# Nanobody design against a Halobacillus glutaredoxin domain

A tyrosine flanked by two valines marks a strand of the target, a glutaredoxin domain-containing protein from Halobacillus. The starting nanobody lays its CDR3 along this strand, while CDR2 and the framework meet nearby loops. All structures and binding effects described here are computed, not measured.

Target sequence: MNVLYTIDGCHMCAEARKSLLDRHIPFKEVNLFRTPGAQKQLKERFGEVYVPVVLTSAASIKGKEIFTHSFHSITNK

Starting nanobody: QVQLQESGGGLVQAGGSLRLSCATSTHTLSRYNVAWFRQAPGKEREFVAVLNSSGGRTDYANSVKNRFTISRDNAKNTVYLQMNSLKPEDTAVYYCAAFRLLPVEGVFLLKINWGQGTQVTVSS

The predicted pose of the binder on its target:
């Protein structure tokens, strides 16, 4: 499962969400401001908090890479 | 570091109003996204409202929509949280937070500058 991490007030986070939706990539969204403990979890994992980030089962995809990464997209029918 | 100072907290009866202020003398606050968070005793700090630095876009937690309004006065270098129709559930320490997303090699680093908090107590 792909998980997109965002915050409120983040334009690039909104663009990442739109990109994943337009490419029909399934994902869950975790908003760091609205999810207690999520900022701490990311800081422990990466040393800093970066947004947007997509965590896959195998990798983390950060920032601009989200827009070019394939995520093995499929046509939604 | 952005040094934020909250003010305007206090004791108010249910149904009443308060306006919180968040100001700084160290930075130009209009260059930052500004958010309010709150923390009730024994609970995690929770999001209340955010105001973007560009475009003036706002967003709110569902529990405060249509009761709270975040705004900015650039001439006074101050961000406000107008709190109307207050409920006992709104009792908390309210924190101002200023942040920017810093582009670092294709990623965006989040650094949050927190205020010290101001107590709001709503009696029934």
């Amino acid at each position: 499962m792909n998980v997109l991490y965002t915050i409120d007030g983040c334009h690039m986070c909104a663009e990442a969400r739109k990109s994943l939706l337009d490419r029909h990539i399934p994902f869950k969204e975790v908003n760091l401001f609205r999810t207690p403990g999520a900022q701490k979890q990311l800081k422990e994992r990466f040393g800093e908090v970066y947004v947007p980030v997509v965590l896959t089962s195998a990798a983390s995809i950060k920032g601009k890479e989200i827009f070019t990464h394939s995520f093995h997209s499929i046509t939604n029918k | 570091q952005v040094q934020l100072q909250e003010s305007g907290g206090g004791l108010v009866q249910a149904g009443g109003s308060l306006r919180l202020s968040c100001a700084t003398s160290t930075h130009t606050l209009s260059r930052y996204n500004v958010a309010w968070f709150r923390q009730a005793p024994g609970k995690e700090r929770e999001f209340v409202a955010v105001l973007n630095s560009s475009g003036g876009r706002t967003d709110y937690a569902n529990s405060v929509k249509n009761r709270f309004t975040i705004s900015r006065d650039n001439a006074k270098n101050t961000v406000y949280l107008q709190m109307n129709s207050l409920k006992p559930e709104d009792t908390a320490v309210y924190y101002c937070a200023a942040f920017r997303l810093l582009p670092v090699e294709g990623v965006f680093l989040l650094k949050i500058n927190w205020g010290q908090g101001t107590q709001v107590t709503v009696s029934s």

Each variant is compared with the parent sequence, the best design up to that point. Mutations are always in the nanobody, and numbering is sequential along each chain.

## Gly106Lys/Phe108Pro/Leu110Lys

In CDR3, Gly106, Phe108 and Leu110 form backbone hydrogen bonds with target Lys64, Val51 and Val49, respectively. Replacing all three is expected to reduce affinity sharply. No reliable pose emerges, but proline cannot donate a backbone hydrogen bond, and Lys110 would bring charge to a nonpolar patch.

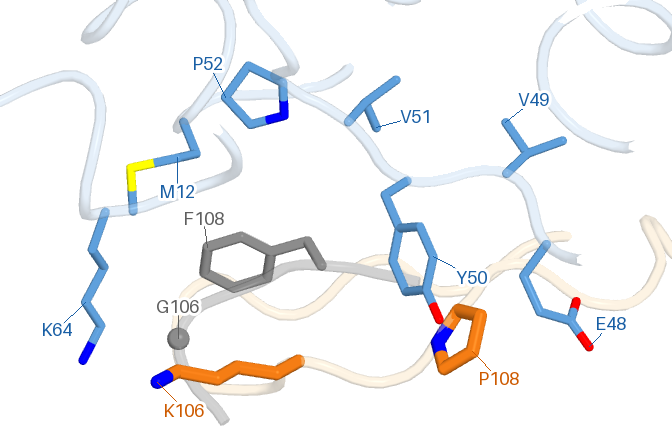
Phe108Pro and Gly106Lys overlaid on the parent pose, with old side chains gray, new ones orange, and target residues including Met12, Val51 and Lys64 blue. The close-ups each come from a single predicted structure, whose polar contacts are dashed; the text counts only contacts that most of the models share.

## Leu109Gln/Leu110Ile

Leu109 rests against target Glu48 and Tyr50, and Leu110 against target Ile7 and Val49. This pair of mutations is expected to reduce affinity. The new contacts are uncertain, though isoleucine, which branches next to the backbone, may fit less well than leucine.

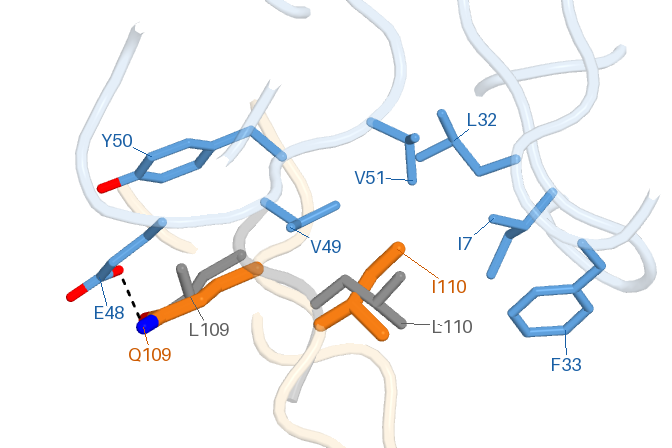
Leu110Ile and Leu109Gln beside target Ile7, Glu48, Val49 and Tyr50.

## Asn52Gln/Gly106Tyr/Val107Ile

Asn52 in CDR2 touches target Gly9, Gly106 bonds to target Lys64, and Val107 meets target Tyr50 and Lys62. Reduced affinity is expected. Every replacement adds bulk, so crowding is plausible, but there is no dependable pose to confirm it.

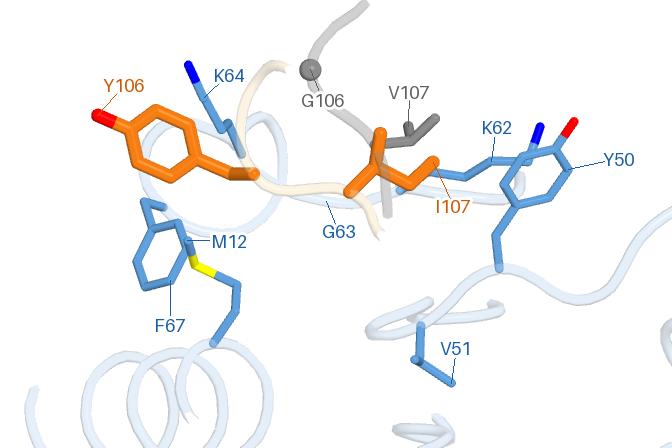
Gly106Tyr and Val107Ile overlaid on the parent pose near target Tyr50, Lys62 and Lys64.

## Phe108Val

Phe108 lies against target Met12 while its backbone pairs with target Val51. Valine alone is expected to reduce affinity. Its placement is unresolved, but it may be too short to reach the methionine.

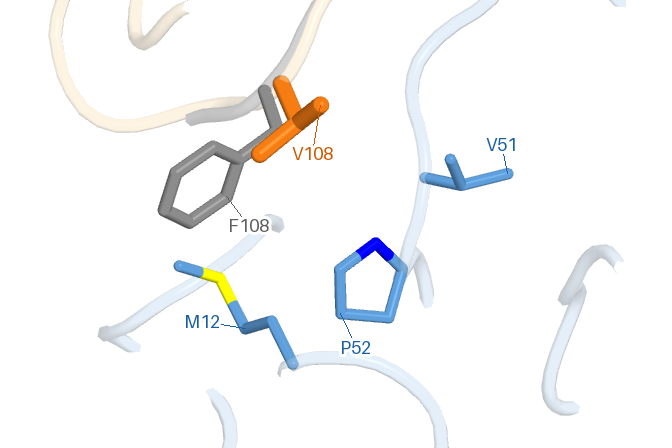
Phe108Val with target Met12, Val51 and Pro52.

## Phe99Val/Leu109Asp/Ile112Ala

In CDR3, Phe99 contacts target Ile7 and Phe33, Leu109 meets target Glu48 and Tyr50, and Ile112 grazes target Phe33 and Gln39. The combination is expected to reduce affinity. With the pose uncertain, lost nonpolar surface and repulsion between Asp109 and target Glu48 are only possible causes.

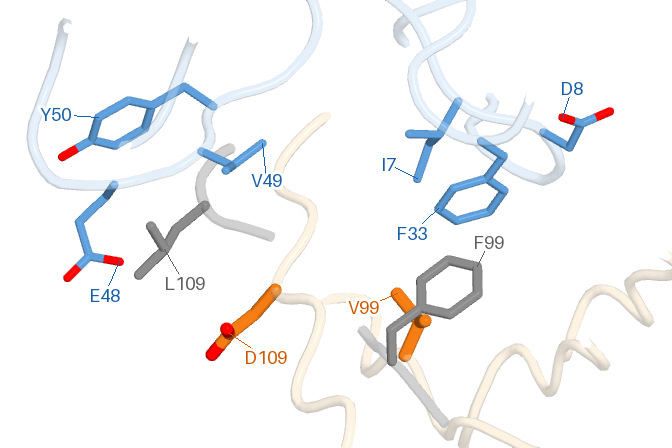
Leu109Asp and Phe99Val overlaid on the parent pose near target Ile7, Phe33, Glu48 and Tyr50.

## Asp59Asn/Leu110Phe

Asp59 in CDR2 forms a salt bridge with target Arg34, close to the like-charged target Asp8, while Leu110 covers target Ile7 and Val49. Expected affinity falls, and the pose is unclear. Neutralizing Asp59 would sacrifice the bridge, and phenylalanine may be too bulky.

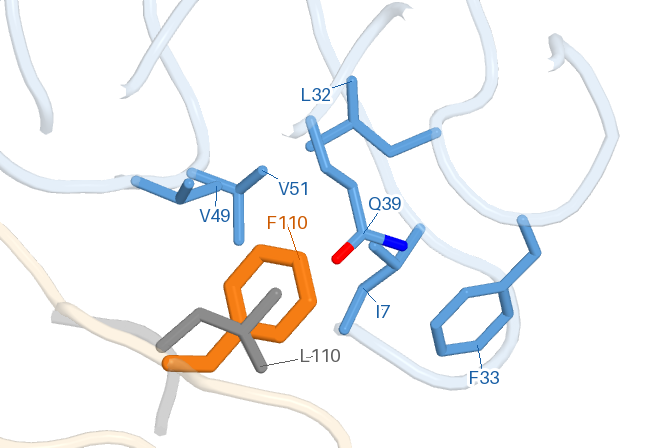
Leu110Phe among target Ile7, Phe33 and Val49.

## Asp59His/Phe108Thr/Lys111Thr

Asp59 and CDR3's Lys111 form salt bridges with target Arg34 and Glu48, and Phe108 touches target Met12. These mutations are expected to reduce affinity. No trustworthy geometry results, but giving up both charges and a large hydrophobic group could explain the loss.

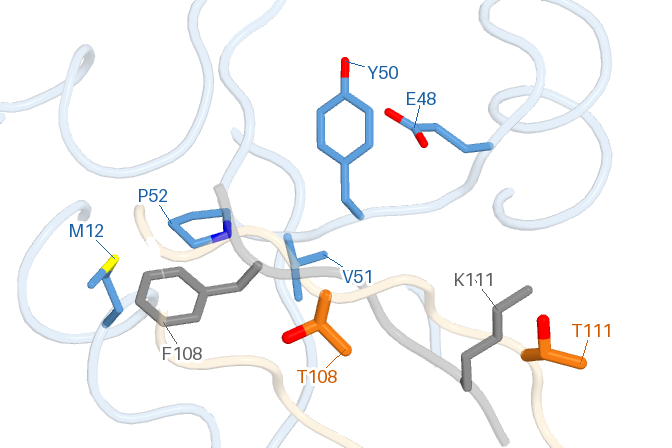
Phe108Thr and Lys111Thr near target Met12, Glu48 and Val51.

## Asp59Leu/Leu109Val/Leu110Val

Asp59 pairs with target Arg34, and the two leucines line the target from Glu48 to Tyr50. The expected result is reduced affinity. Although the contacts cannot be assigned, leucine cannot keep the salt bridge, and valines probably cover less of the strand.

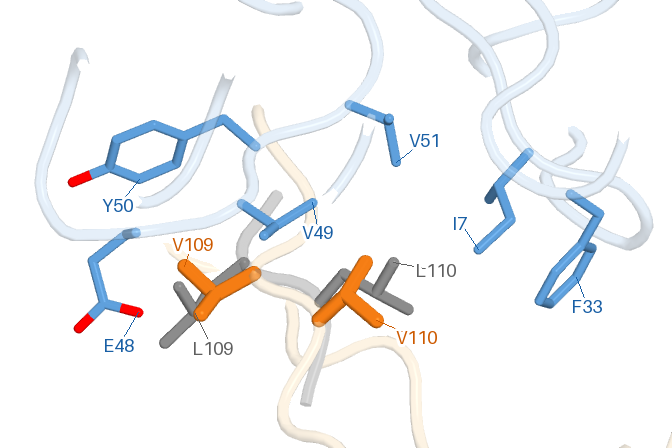
Leu110Val and Leu109Val alongside target Ile7, Val49 and Tyr50.

## Gly106Arg/Leu109Val/Ile112Pro

Gly106 bonds to the backbone of target Lys64, Leu109 contacts target Glu48 and Tyr50, and Ile112 brushes target Phe33 and Gln39. A large reduction in affinity is expected. The pose is unsettled; removing glycine or inserting proline may distort CDR3, and arginine may repel the target lysine.

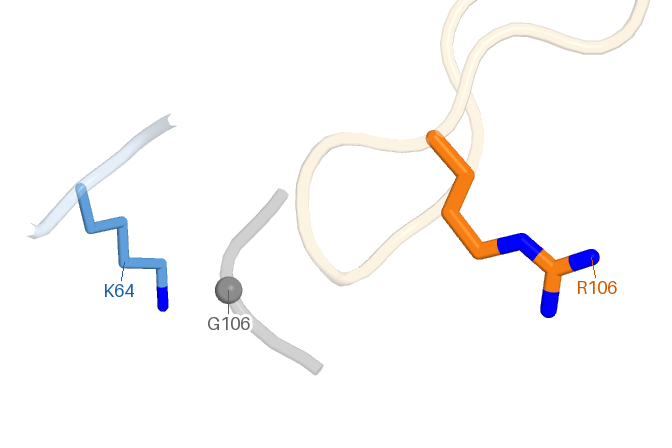
Gly106Arg overlaid on the parent pose beside target Lys64.

## Asp59Glu/Val107Trp/Ile112Tyr

Asp59 bridges to target Arg34, Val107 sits against target Tyr50 and Lys62, and Ile112 lightly touches target Phe33 and Gln39. Enlarging all three is expected to reduce affinity. Charge is conserved, which suggests a steric problem, though no firm pose locates it.

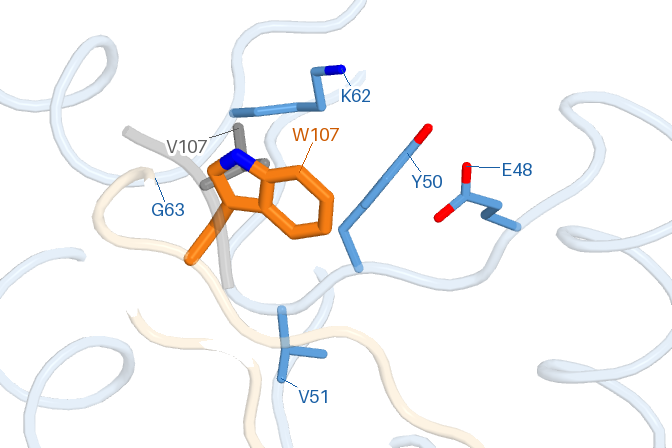
Val107Trp with target Tyr50, Lys62 and Gly63.

## Leu110Met

Leu110 nestles against target Ile7 and Val49. Methionine, though similar in size and also nonpolar, is expected to reduce affinity. Its contacts are undetermined, but this isolated mutation suggests that the patch prefers leucine's forked shape to a flexible, unbranched chain.

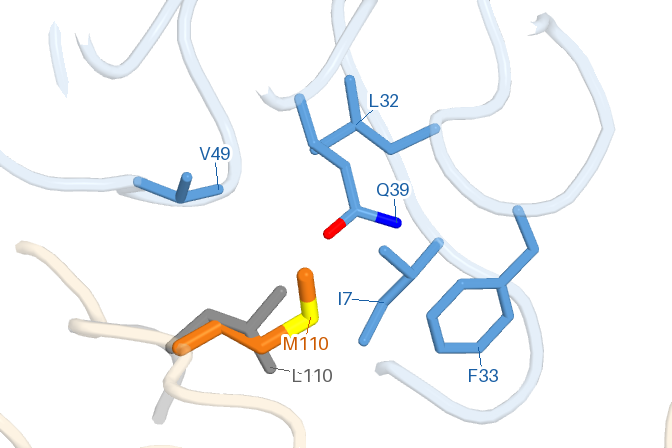
Leu110Met among target Ile7, Phe33 and Val49.

## Leu109Pro

Leu109 touches target Glu48 and Tyr50, between two binder residues that hydrogen-bond to the target strand. Proline is expected to enhance affinity, and this variant becomes the parent sequence. Pro109 keeps only the tyrosine contact, while Phe108 gains one with target Gly63. The ring may hold the backbone in a shape suited to pairing.

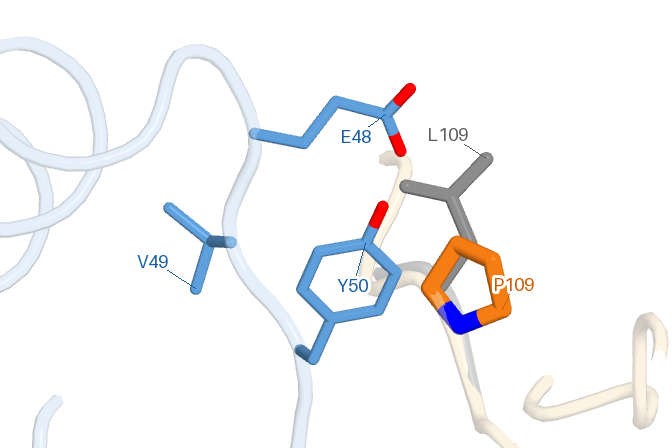
Leu109Pro beside target Glu48, Val49 and Tyr50.

## Pro109Asp/Leu110Met/Lys111Pro

Pro109 meets target Tyr50, Leu110 holds target Ile7 and Val49, and Lys111 pairs with target Glu48. Rewriting this stretch is expected to reduce affinity greatly.

The nanobody shifts. Asp109 only skims target Lys43, Met110 moves to target Phe33 and Gln39, and Pro111 has no stable partner. Phe108 picks up target Ile7 and Val49, but hydrogen bonds to target Arg34, Val49 and Lys64 disappear, suggesting that CDR3 has slipped out of alignment.

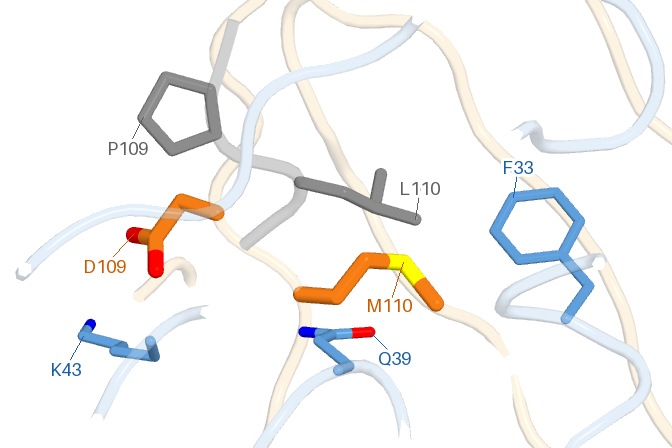
Leu110Met and Pro109Asp near target Phe33, Gln39 and Lys43, with the parent overlaid on the new pose.

## Ser54Glu/Val107Ala

Ser54 in CDR2 has no consistent target contact, and Val107 leans on target Tyr50 and Lys62. Enhanced affinity is expected, so both mutations join the parent sequence. Ala107 keeps the same partners and Glu54 finds no steady one, leaving the gain unexplained by contacts.

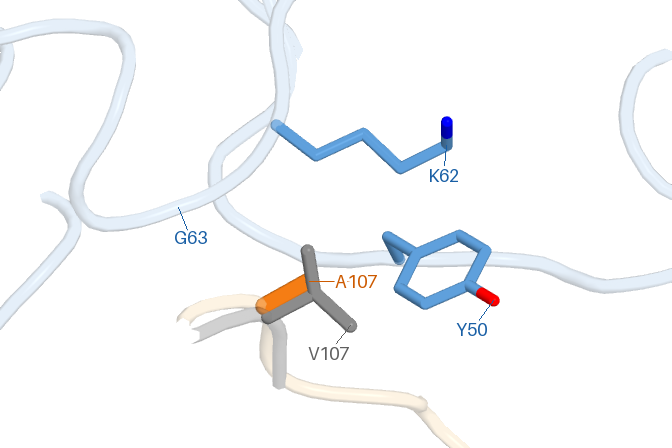
Val107Ala with target Tyr50, Lys62 and Gly63.

## Phe99Tyr/Phe108Leu/Pro109Arg

Phe99 touches target Ile7 and Phe33; Phe108 meets target Met12, Gly63 and Lys64; and Pro109 rests on target Tyr50. Together the mutations are expected to enhance affinity, and all are carried forward.

Tyr99 keeps its partners and adds a hydrogen bond to the backbone of target Asp8. Leu108 fits against target Met12 and Val51 with its backbone bond intact, and Arg109 lies along target Glu48 and Tyr50. Elsewhere, Glu54 hydrogen-bonds to target His11, and Leu101 and Val104 reach target Ile7 and Tyr50, respectively. These additions probably outweigh lost framework contacts with target Pro36 and Asp8, though no single mutation can be credited.

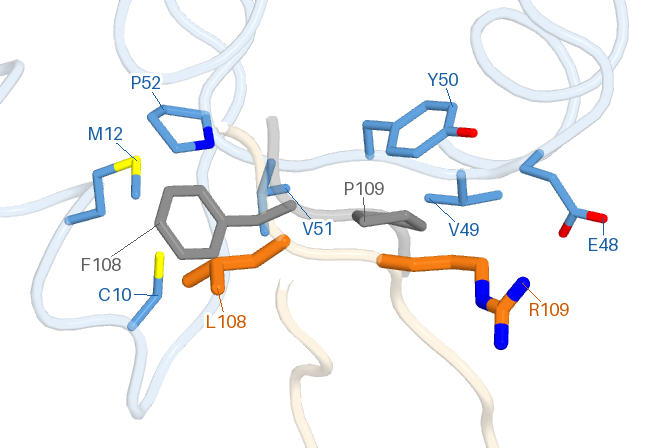
Phe108Leu and Pro109Arg beside target Met12, Glu48, Tyr50 and Val51.

## Leu101Arg/Glu105Asp/Leu108Phe

In CDR3, Leu101 covers target Ile7, Cys10 and Val51, Glu105 forms a salt bridge with target Lys62, and Leu108 contacts target Met12 and Val51. This variant is expected to reduce affinity steeply.

In the altered pose, Arg101 has no lasting contact, Asp105 loses the bridge, and Phe108 retains only target Val51. Framework Phe47 also leaves target Phe33 and Arg34. A plausible cause is arginine's charge at a hydrophobic patch, although that mutation is not tested alone.

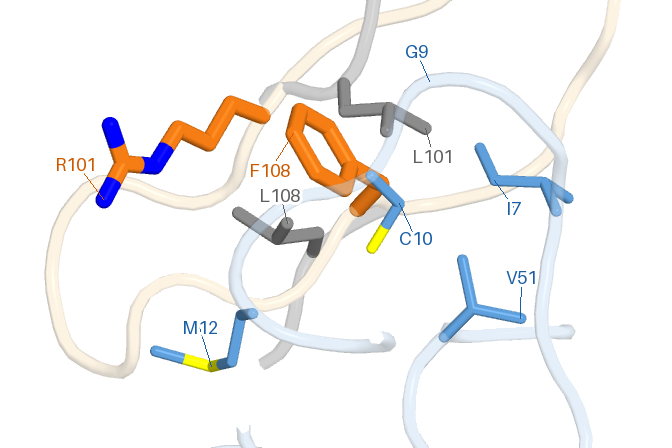
Leu108Phe and Leu101Arg near target Ile7, Cys10, Met12 and Val51.

## Ser54Glu/Phe99Tyr/Val107Ala/Phe108Leu/Leu109Arg

The best design overall carries these five mutations, which together are expected to enhance affinity greatly over the starting nanobody.

Final sequence: QVQLQESGGGLVQAGGSLRLSCATSTHTLSRYNVAWFRQAPGKEREFVAVLNSEGGRTDYANSVKNRFTISRDNAKNTVYLQMNSLKPEDTAVYYCAAYRLLPVEGALRLKINWGQGTQVTVSS

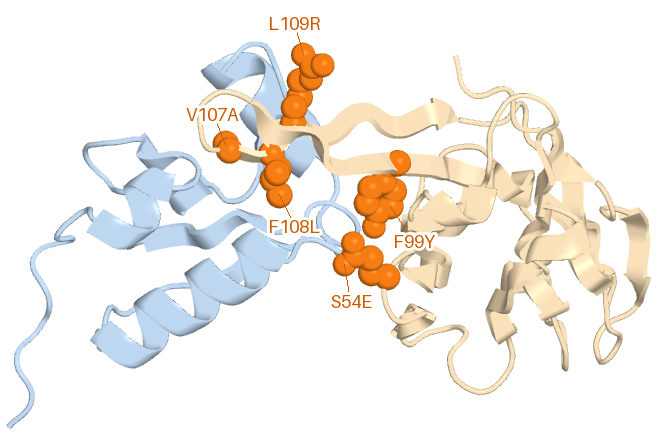
The whole final complex, with the target pale blue, the nanobody pale orange, and side chains that differ from the start as orange spheres.

## What this target wants from a binder

The predictions favor a CDR3 whose backbone at 106, 108 and 110 pairs with target Lys64, Val51 and Val49. They support glycine at 106, leucine or phenylalanine over valine at 108, and leucine at 110, where even methionine loses ground. The intervening binder positions, beside target Tyr50, accept small residues at 107 and side chains as different as proline and arginine at 109.

Around this core, the favored binder has an aromatic residue at 99 against target Ile7 and Phe33, with tyrosine adding a hydrogen bond, and a nonpolar Leu101. Framework Phe37 and Phe47 also meet target Phe33, while the acidic Glu54, Asp59 and Glu105 engage target His11, Arg34 and Lys62.

The predictions disfavor bulk at binder positions 106 and 107, positive charge at 101 or 110, aspartate at 109, replacement of Asp59, and proline at 108, 111 or 112. These cautions come from combined mutations, so each is tentative on its own.